The target was acylphosphatase from the Terrabacteria group.

Target sequence: MTETPQRLTAWVHGRVQGVGFRWWTRARALELGLVGHATNHVDGRVLVIAEGERAALERLLELLRSPGTPGEVNLVVDSWEPARGGLNGFVER

Starting antibody Fv, numbered sequentially along each chain: VH: QITLKESGPTLVKPTQTLTLTCTVSGFSLTKYNVHWIRQPPGKALEWLGVITNNGNKDYNAAFMSRLTITKDNSKNQVVLTMNNMDPVDTATYYCARLYEGDDDDAYWGQGTLVTVSS VL: DIQMTQSPSSLSASVGDRVTITCKASQDIIIELAWYQQKPGKAPKLLIYDGRFRSTGVPDRFSGSGYGTDFTFTISSLQPEDIATYFCQQYRKYPYTFGQGTKLEIK

Modelled complex:
Amino acid sequence: MTETPQRLTAWVHGRVQGVGFRWWTRARALELGLVGHATNHVDGRVLVIAEGERAALERLLELLRSPGTPGEVNLVVDSWEPARGGLNGFVER
Amino acid sequence: QITLKESGPTLVKPTQTLTLTCTVSGFSLTKYNVHWIRQPPGKALEWLGVITNNGNKDYNAAFMSRLTITKDNSKNQVVLTMNNMDPVDTATYYCARLYEGDDDDAYWGQGTLVTVSS
Amino acid sequence: DIQMTQSPSSLSASVGDRVTITCKASQDIIIELAWYQQKPGKAPKLLIYDGRFRSTGVPDRFSGSGYGTDFTFTISSLQPEDIATYFCQQYRKYPYTFGQGTKLEIK
């Protein structure tokens, strides 16, 4: 059975707005062949929604938790679903 | 310029099968999902189902037993088939490329009113 | 399925008034909520996506807010051309579902 593409929803807590975090996240996602978005939330968190191969999504999640991020990530809360498709890029908002 | 247009019969009799064709322009069916939605007169919109860029399908459980969505990528056509039509199925039927996360707009066909009556 | 409960179902307001419409989702939809405008005999027009972002060409008197289950749509200063039905739509999970609509009239 072929692996079904997945959807990662990640809430990123910390000092992550205004520090280049969404741009950095987009760059990593594109390198991994992922589609979706990174969006500033009104409460200071960043929402990351990404679709693609499970292994690539797990690598993105690992990078989001790494000390190499812009700013300072305190917590990443992840959830997983099957991908719905139809996304064609990775955007910052 | 992105467009979608529904075509097919506007009047069907109860028990007949409805077939509607959505012809798209300005985007590839291999990259975007196309959804079917209907609106009974004076009522809320109802999502019928989707055919994805990869050809996967998902149907609203309320219609699943009589609903089929197919597509032909090379003809830019998405086809809705709905069996065993009933007067309660009278509605305007839309095909649409909905906002799903990486765009800033949605694109709807003009809709076609399908009346089901004896 | 995720149910969308919209209020009010209709409302009448004067030109220049601030208008507020709410949608409540039966489950957490994060930010994945759109607001549409629909005029009689026309297809819906997207106004707001992901809870708060304006679609292309939408005037800035239209705004959205909220996340999770409680969402608000606002017209800051009602104009005569804003007579329409307004409704929300969730796209967190299939089946996509719609609010029942708010019919807006100008008195």

All structures and effects on binding described here were computed, not measured.

The first candidate carried heavy-chain D102M, in CDR-H3, and computed binding went down sharply from the starting design. The aspartate had rested against target L87 and hydrogen-bonded to the target backbone at N88 and G89. Methionine lay against target G36, L87 and N88 but made neither bond, and heavy-chain Y32, N53 and G101 also lost contacts. A long side chain with little capacity for hydrogen bonding probably unsettled the fit along this target loop.

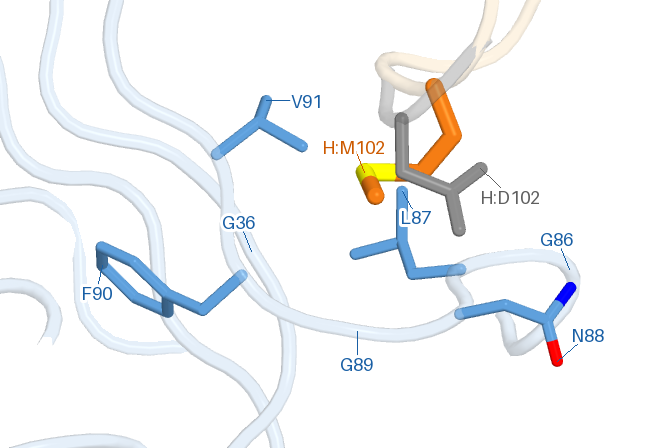
Heavy-chain D102M, with the old side chain in gray, the new one in orange and target residues, including G36, L87, N88 and G89, in blue. Each close-up shows one of several predicted models, with close polar atoms joined by dashes; the text counts only contacts that most of the models share.

Heavy-chain K31E, in CDR-H1, gave a predicted loss. The residue kept the hydrogen bond from its backbone to target N88 but no longer packed against it. Heavy-chain Y32 gained a bond to target N88, while heavy-chain D102 lost its bond to the backbone of target G89. The exchange appeared unfavorable, although the reversal of charge may also have mattered.

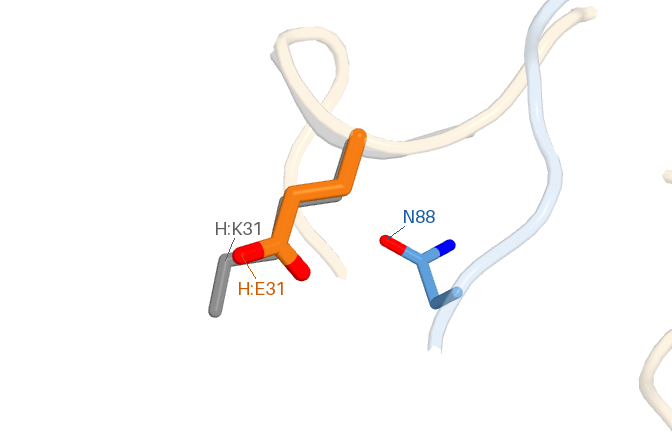
Heavy-chain K31E beside target N88.

With light-chain R52D, in CDR-L2, the design was far less likely to bind, by the model. Arginine had hydrogen-bonded to the backbone of target N40 and leaned on target V42. The aspartate variant could not be placed reliably on the target, so its contacts were unknown. A short, acidic side chain would lack both the reach and the hydrogen-bond donors of arginine.

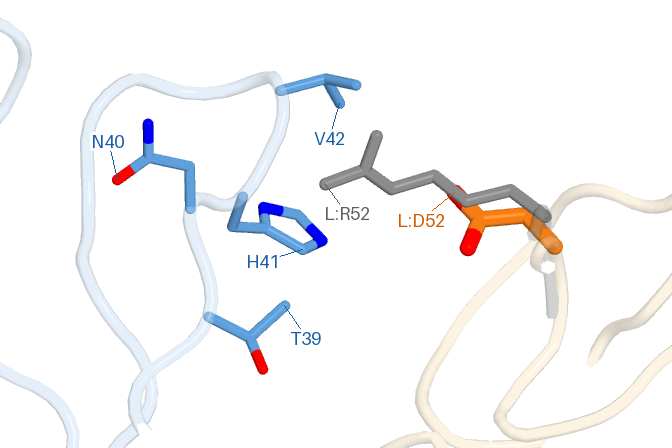
Light-chain R52D with target T39, N40, H41 and V42.

Light-chain R92Q, in CDR-L3, scored above the starting design and became the running best. Arginine had formed a salt bridge with target E81, but it also sat close to the positive charge of target R7. Neutral glutamine gave up both interactions, and its backbone hydrogen-bonded to target R84. Relief from repulsion, together with the new bond, plausibly outweighed the lost salt bridge.

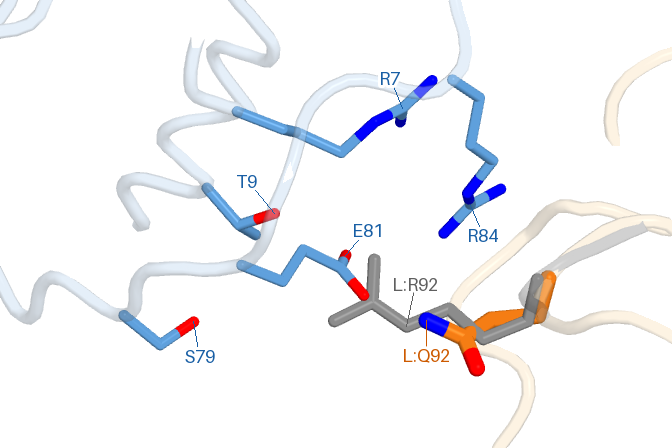
Light-chain R92Q among target residues including R7, E81 and R84.

With R92Q carried forward, light-chain R52Y produced a large predicted loss. In the running best, the arginine still bonded to the backbone of target N40, whereas tyrosine yielded no dependable bound arrangement. That a large, neutral ring fared poorly suggested that the earlier loss with aspartate was not simply due to negative charge or small size.

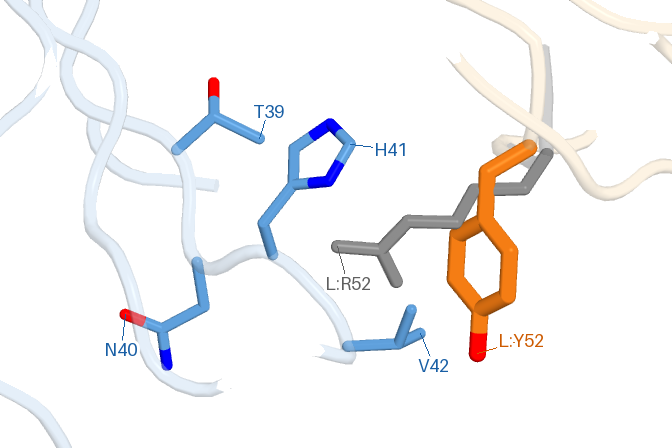
Light-chain R52Y next to the target segment from T39 to V42.

Heavy-chain G101Q, in CDR-H3, was expected to hurt binding badly. The glycine backbone had hydrogen-bonded to target R93. Glutamine instead bonded to the backbone of target G36 and pressed against target G36, H37 and L87. Heavy-chain D102 gained contacts with target N88, but heavy-chain K31 and Y32 lost theirs. Making room for a side chain seemed to shift the loops at a cost that the new contacts did not repay.

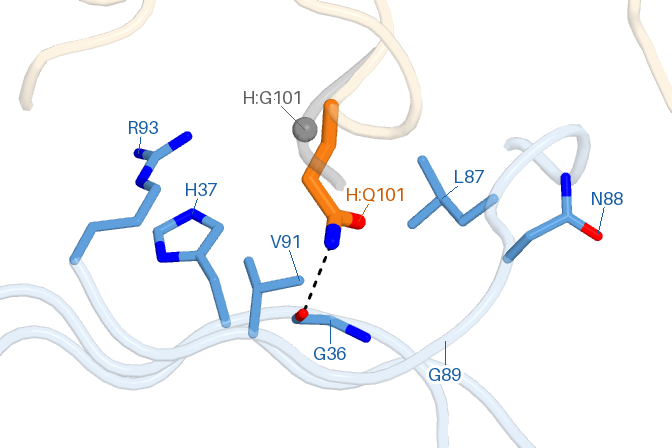
Heavy-chain G101Q with target residues including G36, H37, L87 and R93.

Computed binding fell steeply with light-chain K93Y, in CDR-L3. Lysine had only grazed target R84, and tyrosine made similarly marginal contact with target E81 and R84. The change replaced a flexible, positive side chain with an aromatic ring, but the contacts did not explain so large an effect.

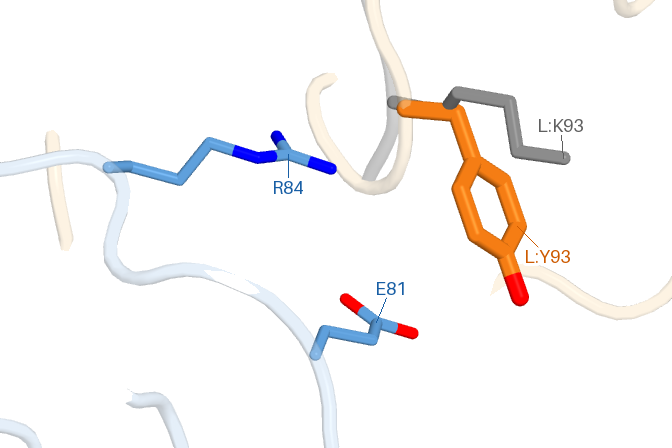
Light-chain K93Y near target E81 and R84.

The candidate bearing light-chain R52I scored far below the running best. Isoleucine lost the bond to the backbone of target N40 and found no lasting contact of its own. Light-chain Y49 and Y67 came away from target R93 and V42, respectively, and heavy-chain D102 traded its bond to target G89 for packing against target N88. Acidic, aromatic and aliphatic replacements had now all fared poorly, pointing to a need for arginine's combination of length, positive charge and hydrogen-bond donors.

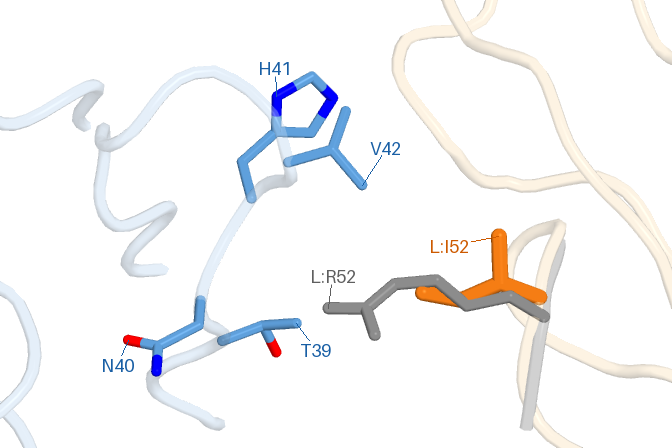
Light-chain R52I alongside target T39, N40, H41 and V42.

Light-chain Y96L, in CDR-L3, left computed binding about level and was not kept. Tyrosine had merely brushed target R84, and leucine had no consistent partner on the target. Heavy-chain K31 and Y32 also stopped packing against target N88, with little apparent cost. The ring at light-chain position 96 therefore seemed to contribute little.

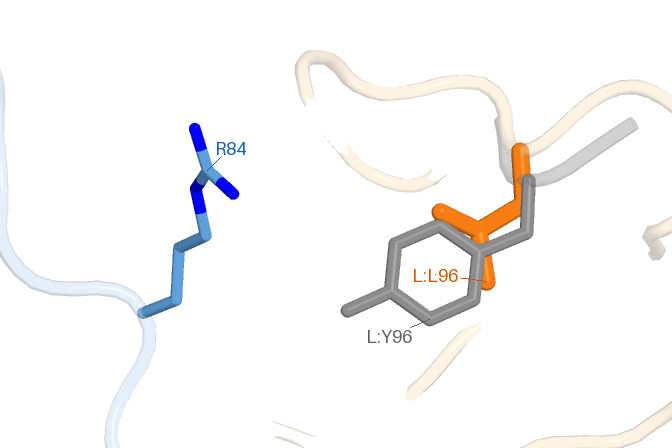
Light-chain Y96L shown with target R84.

A predicted loss followed heavy-chain K31R. Arginine preserved the positive charge, the backbone hydrogen bond and the packing with target N88, and it added a further hydrogen bond to that residue. Elsewhere, light-chain Y67 lost contact with target V42. These contacts did not clearly account for the result, but taken with K31E it suggested that charge alone did not explain the preference for lysine.

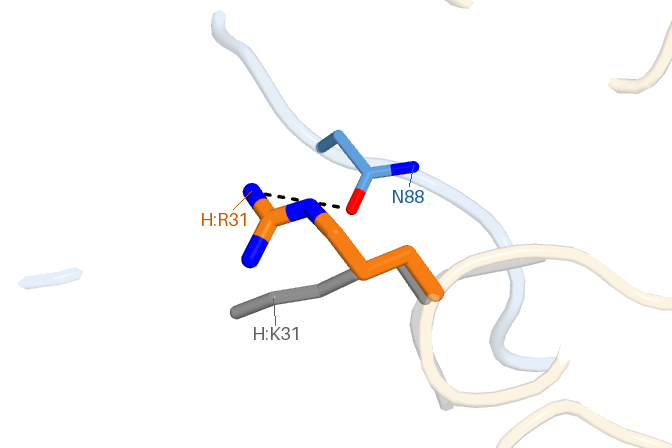
Heavy-chain K31R next to target N88.

Computed binding went up with heavy-chain D102T, which joined light-chain R92Q in the running best. Threonine retained the packing against target L87 and the bond to the backbone of target N88, gave up the bond to target G89 and added contact with target G36. Methionine had also reached G36, but threonine did so without disturbing neighboring contacts. This site appeared to suit a compact side chain offering both a hydroxyl for hydrogen bonding and a methyl group for packing.

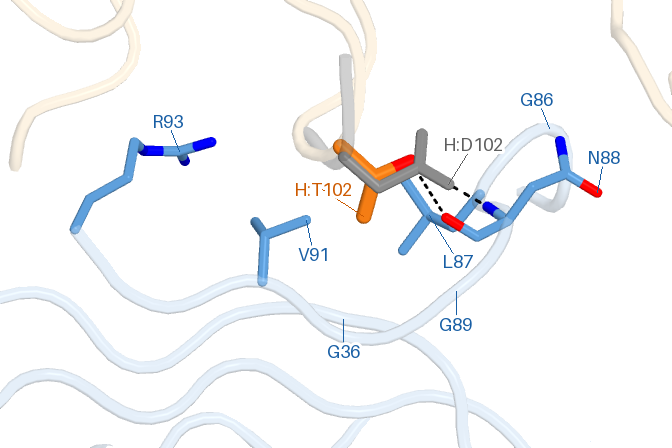
Heavy-chain D102T amid target residues including G36, L87, N88 and G89.

Against this new running best, heavy-chain Y99L, in CDR-H3, brought a large predicted loss. Tyrosine had hydrogen-bonded to target R93, whereas leucine made no persistent contact with the target. A new bond between light-chain Y96 and target R84 did not compensate. The tyrosine probably mattered because its ring held a hydroxyl within reach of the arginine, which a shorter, nonpolar side chain could not do.

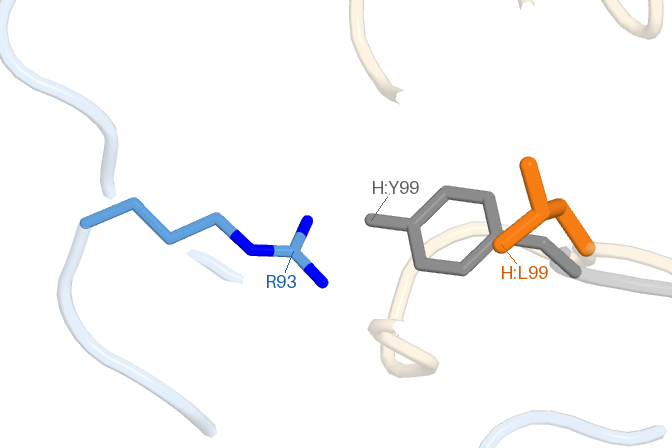
Heavy-chain Y99L beside target R93.

By the model, light-chain Q92W made the design much less likely to bind. Tryptophan kept the backbone hydrogen bond to target R84 and added packing against target L47, so the contacts offered no direct explanation. One possibility was that the bulky ring fitted poorly among the nearby charged target residues, where the smaller, polar glutamine was more easily accommodated.

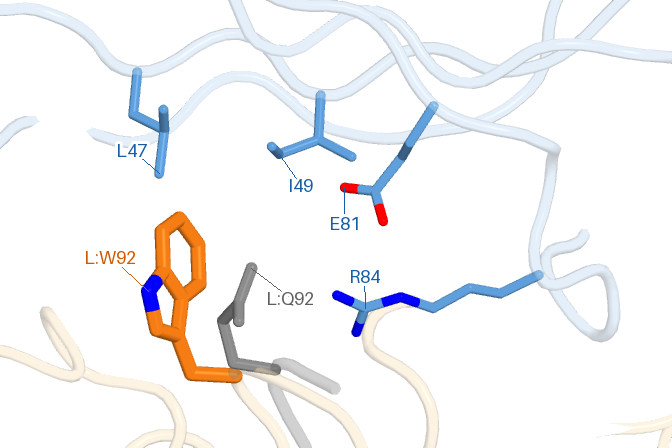
Light-chain Q92W with target L47, I49, E81 and R84.

Heavy-chain G101N sent computed binding far down. Unlike glutamine at this position, asparagine preserved the backbone bond to target R93. It also gained contact with target L87, while light-chain Y49 ceased to pack against target R93. Because both replacements did badly whether or not the bond survived, the loop likely depended on glycine's small size or backbone freedom.

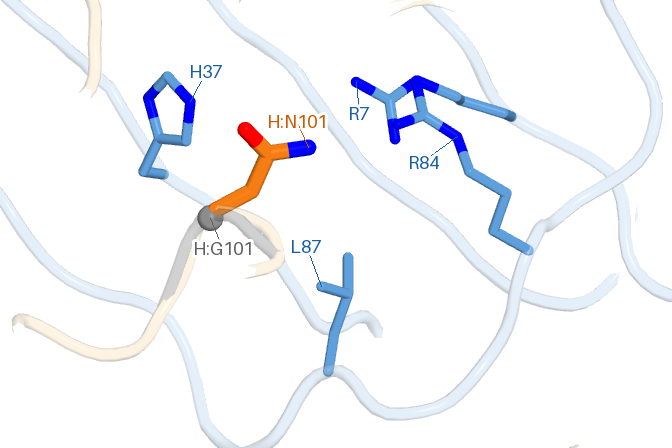
Heavy-chain G101N among target R7, H37, R84 and L87.

Light-chain I30L, in CDR-L1, made no appreciable difference to predicted binding and was not adopted. Isoleucine had lain against target W11 and L47, and leucine touched only W11. The similarly sized hydrophobic residue seemed sufficient, perhaps because light-chain I31 also covered target L47.

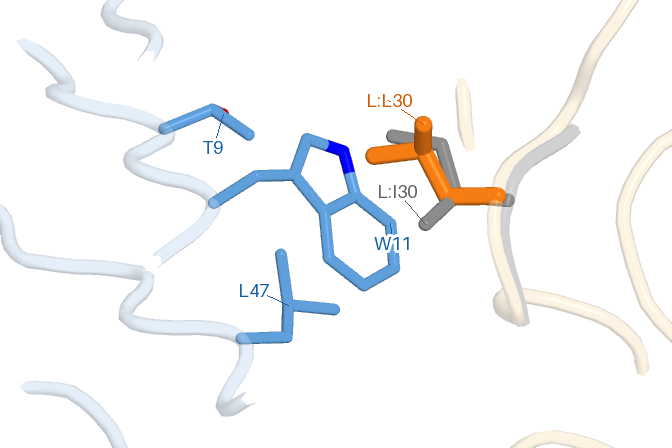
Light-chain I30L near target T9, W11 and L47.

The best design overall combined light-chain R92Q with heavy-chain D102T. It showed a large predicted gain over the start, and its interface was modelled with confidence.

Final sequence: VH: QITLKESGPTLVKPTQTLTLTCTVSGFSLTKYNVHWIRQPPGKALEWLGVITNNGNKDYNAAFMSRLTITKDNSKNQVVLTMNNMDPVDTATYYCARLYEGTDDDAYWGQGTLVTVSS VL: DIQMTQSPSSLSASVGDRVTITCKASQDIIIELAWYQQKPGKAPKLLIYDGRFRSTGVPDRFSGSGYGTDFTFTISSLQPEDIATYFCQQYQKYPYTFGQGTKLEIK

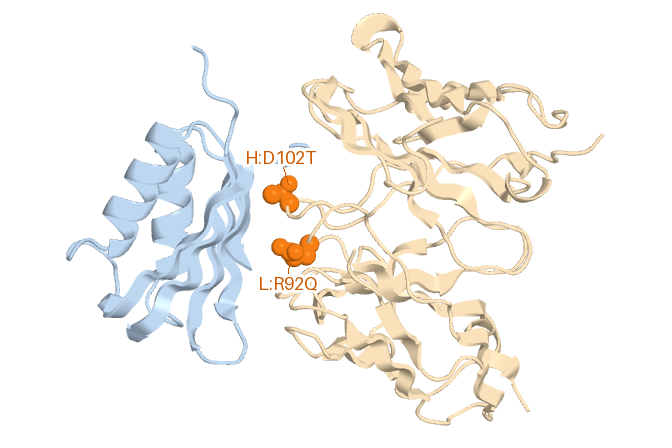
The final complex, with the target in pale blue, the binder in pale orange and the side chains changed by light-chain R92Q and heavy-chain D102T as orange spheres.

The predictions favored a binder that hydrogen-bonded to the target's exposed backbone and surrounded target R93. Heavy-chain K31, Y32, N33, N53 and T102 engaged the target loop from R84 to N88. Here, heavy-chain position 102 did best with a small, neutral side chain able to bond as well as pack, and position 31 with lysine. Target R93 was held by heavy-chain Y99 and G101 and light-chain Y49, D50 and F53, with a strong preference for keeping the heavy-chain tyrosine and glycine. Light-chain position 52 favored arginine, which reached the backbone of target N40, and light-chain position 92 favored a neutral, polar residue of moderate size near target R7 and R84. Light-chain I30 and I31 covered the hydrophobic patch at target W11 and L47, where leucine served about equally well at position 30. The salt bridges from light-chain E32 and D50 to target R7 and R93 persisted but were not tested.

The predictions argued against adding a side chain at heavy-chain position 101, placing a long nonpolar one at heavy-chain position 102, or putting positive charge or a bulky ring at light-chain position 92. They also disfavored replacing light-chain R52, or exchanging light-chain K93 for tyrosine despite its marginal contact. Extra contacts alone were a poor guide, since several changes that added them lowered computed binding.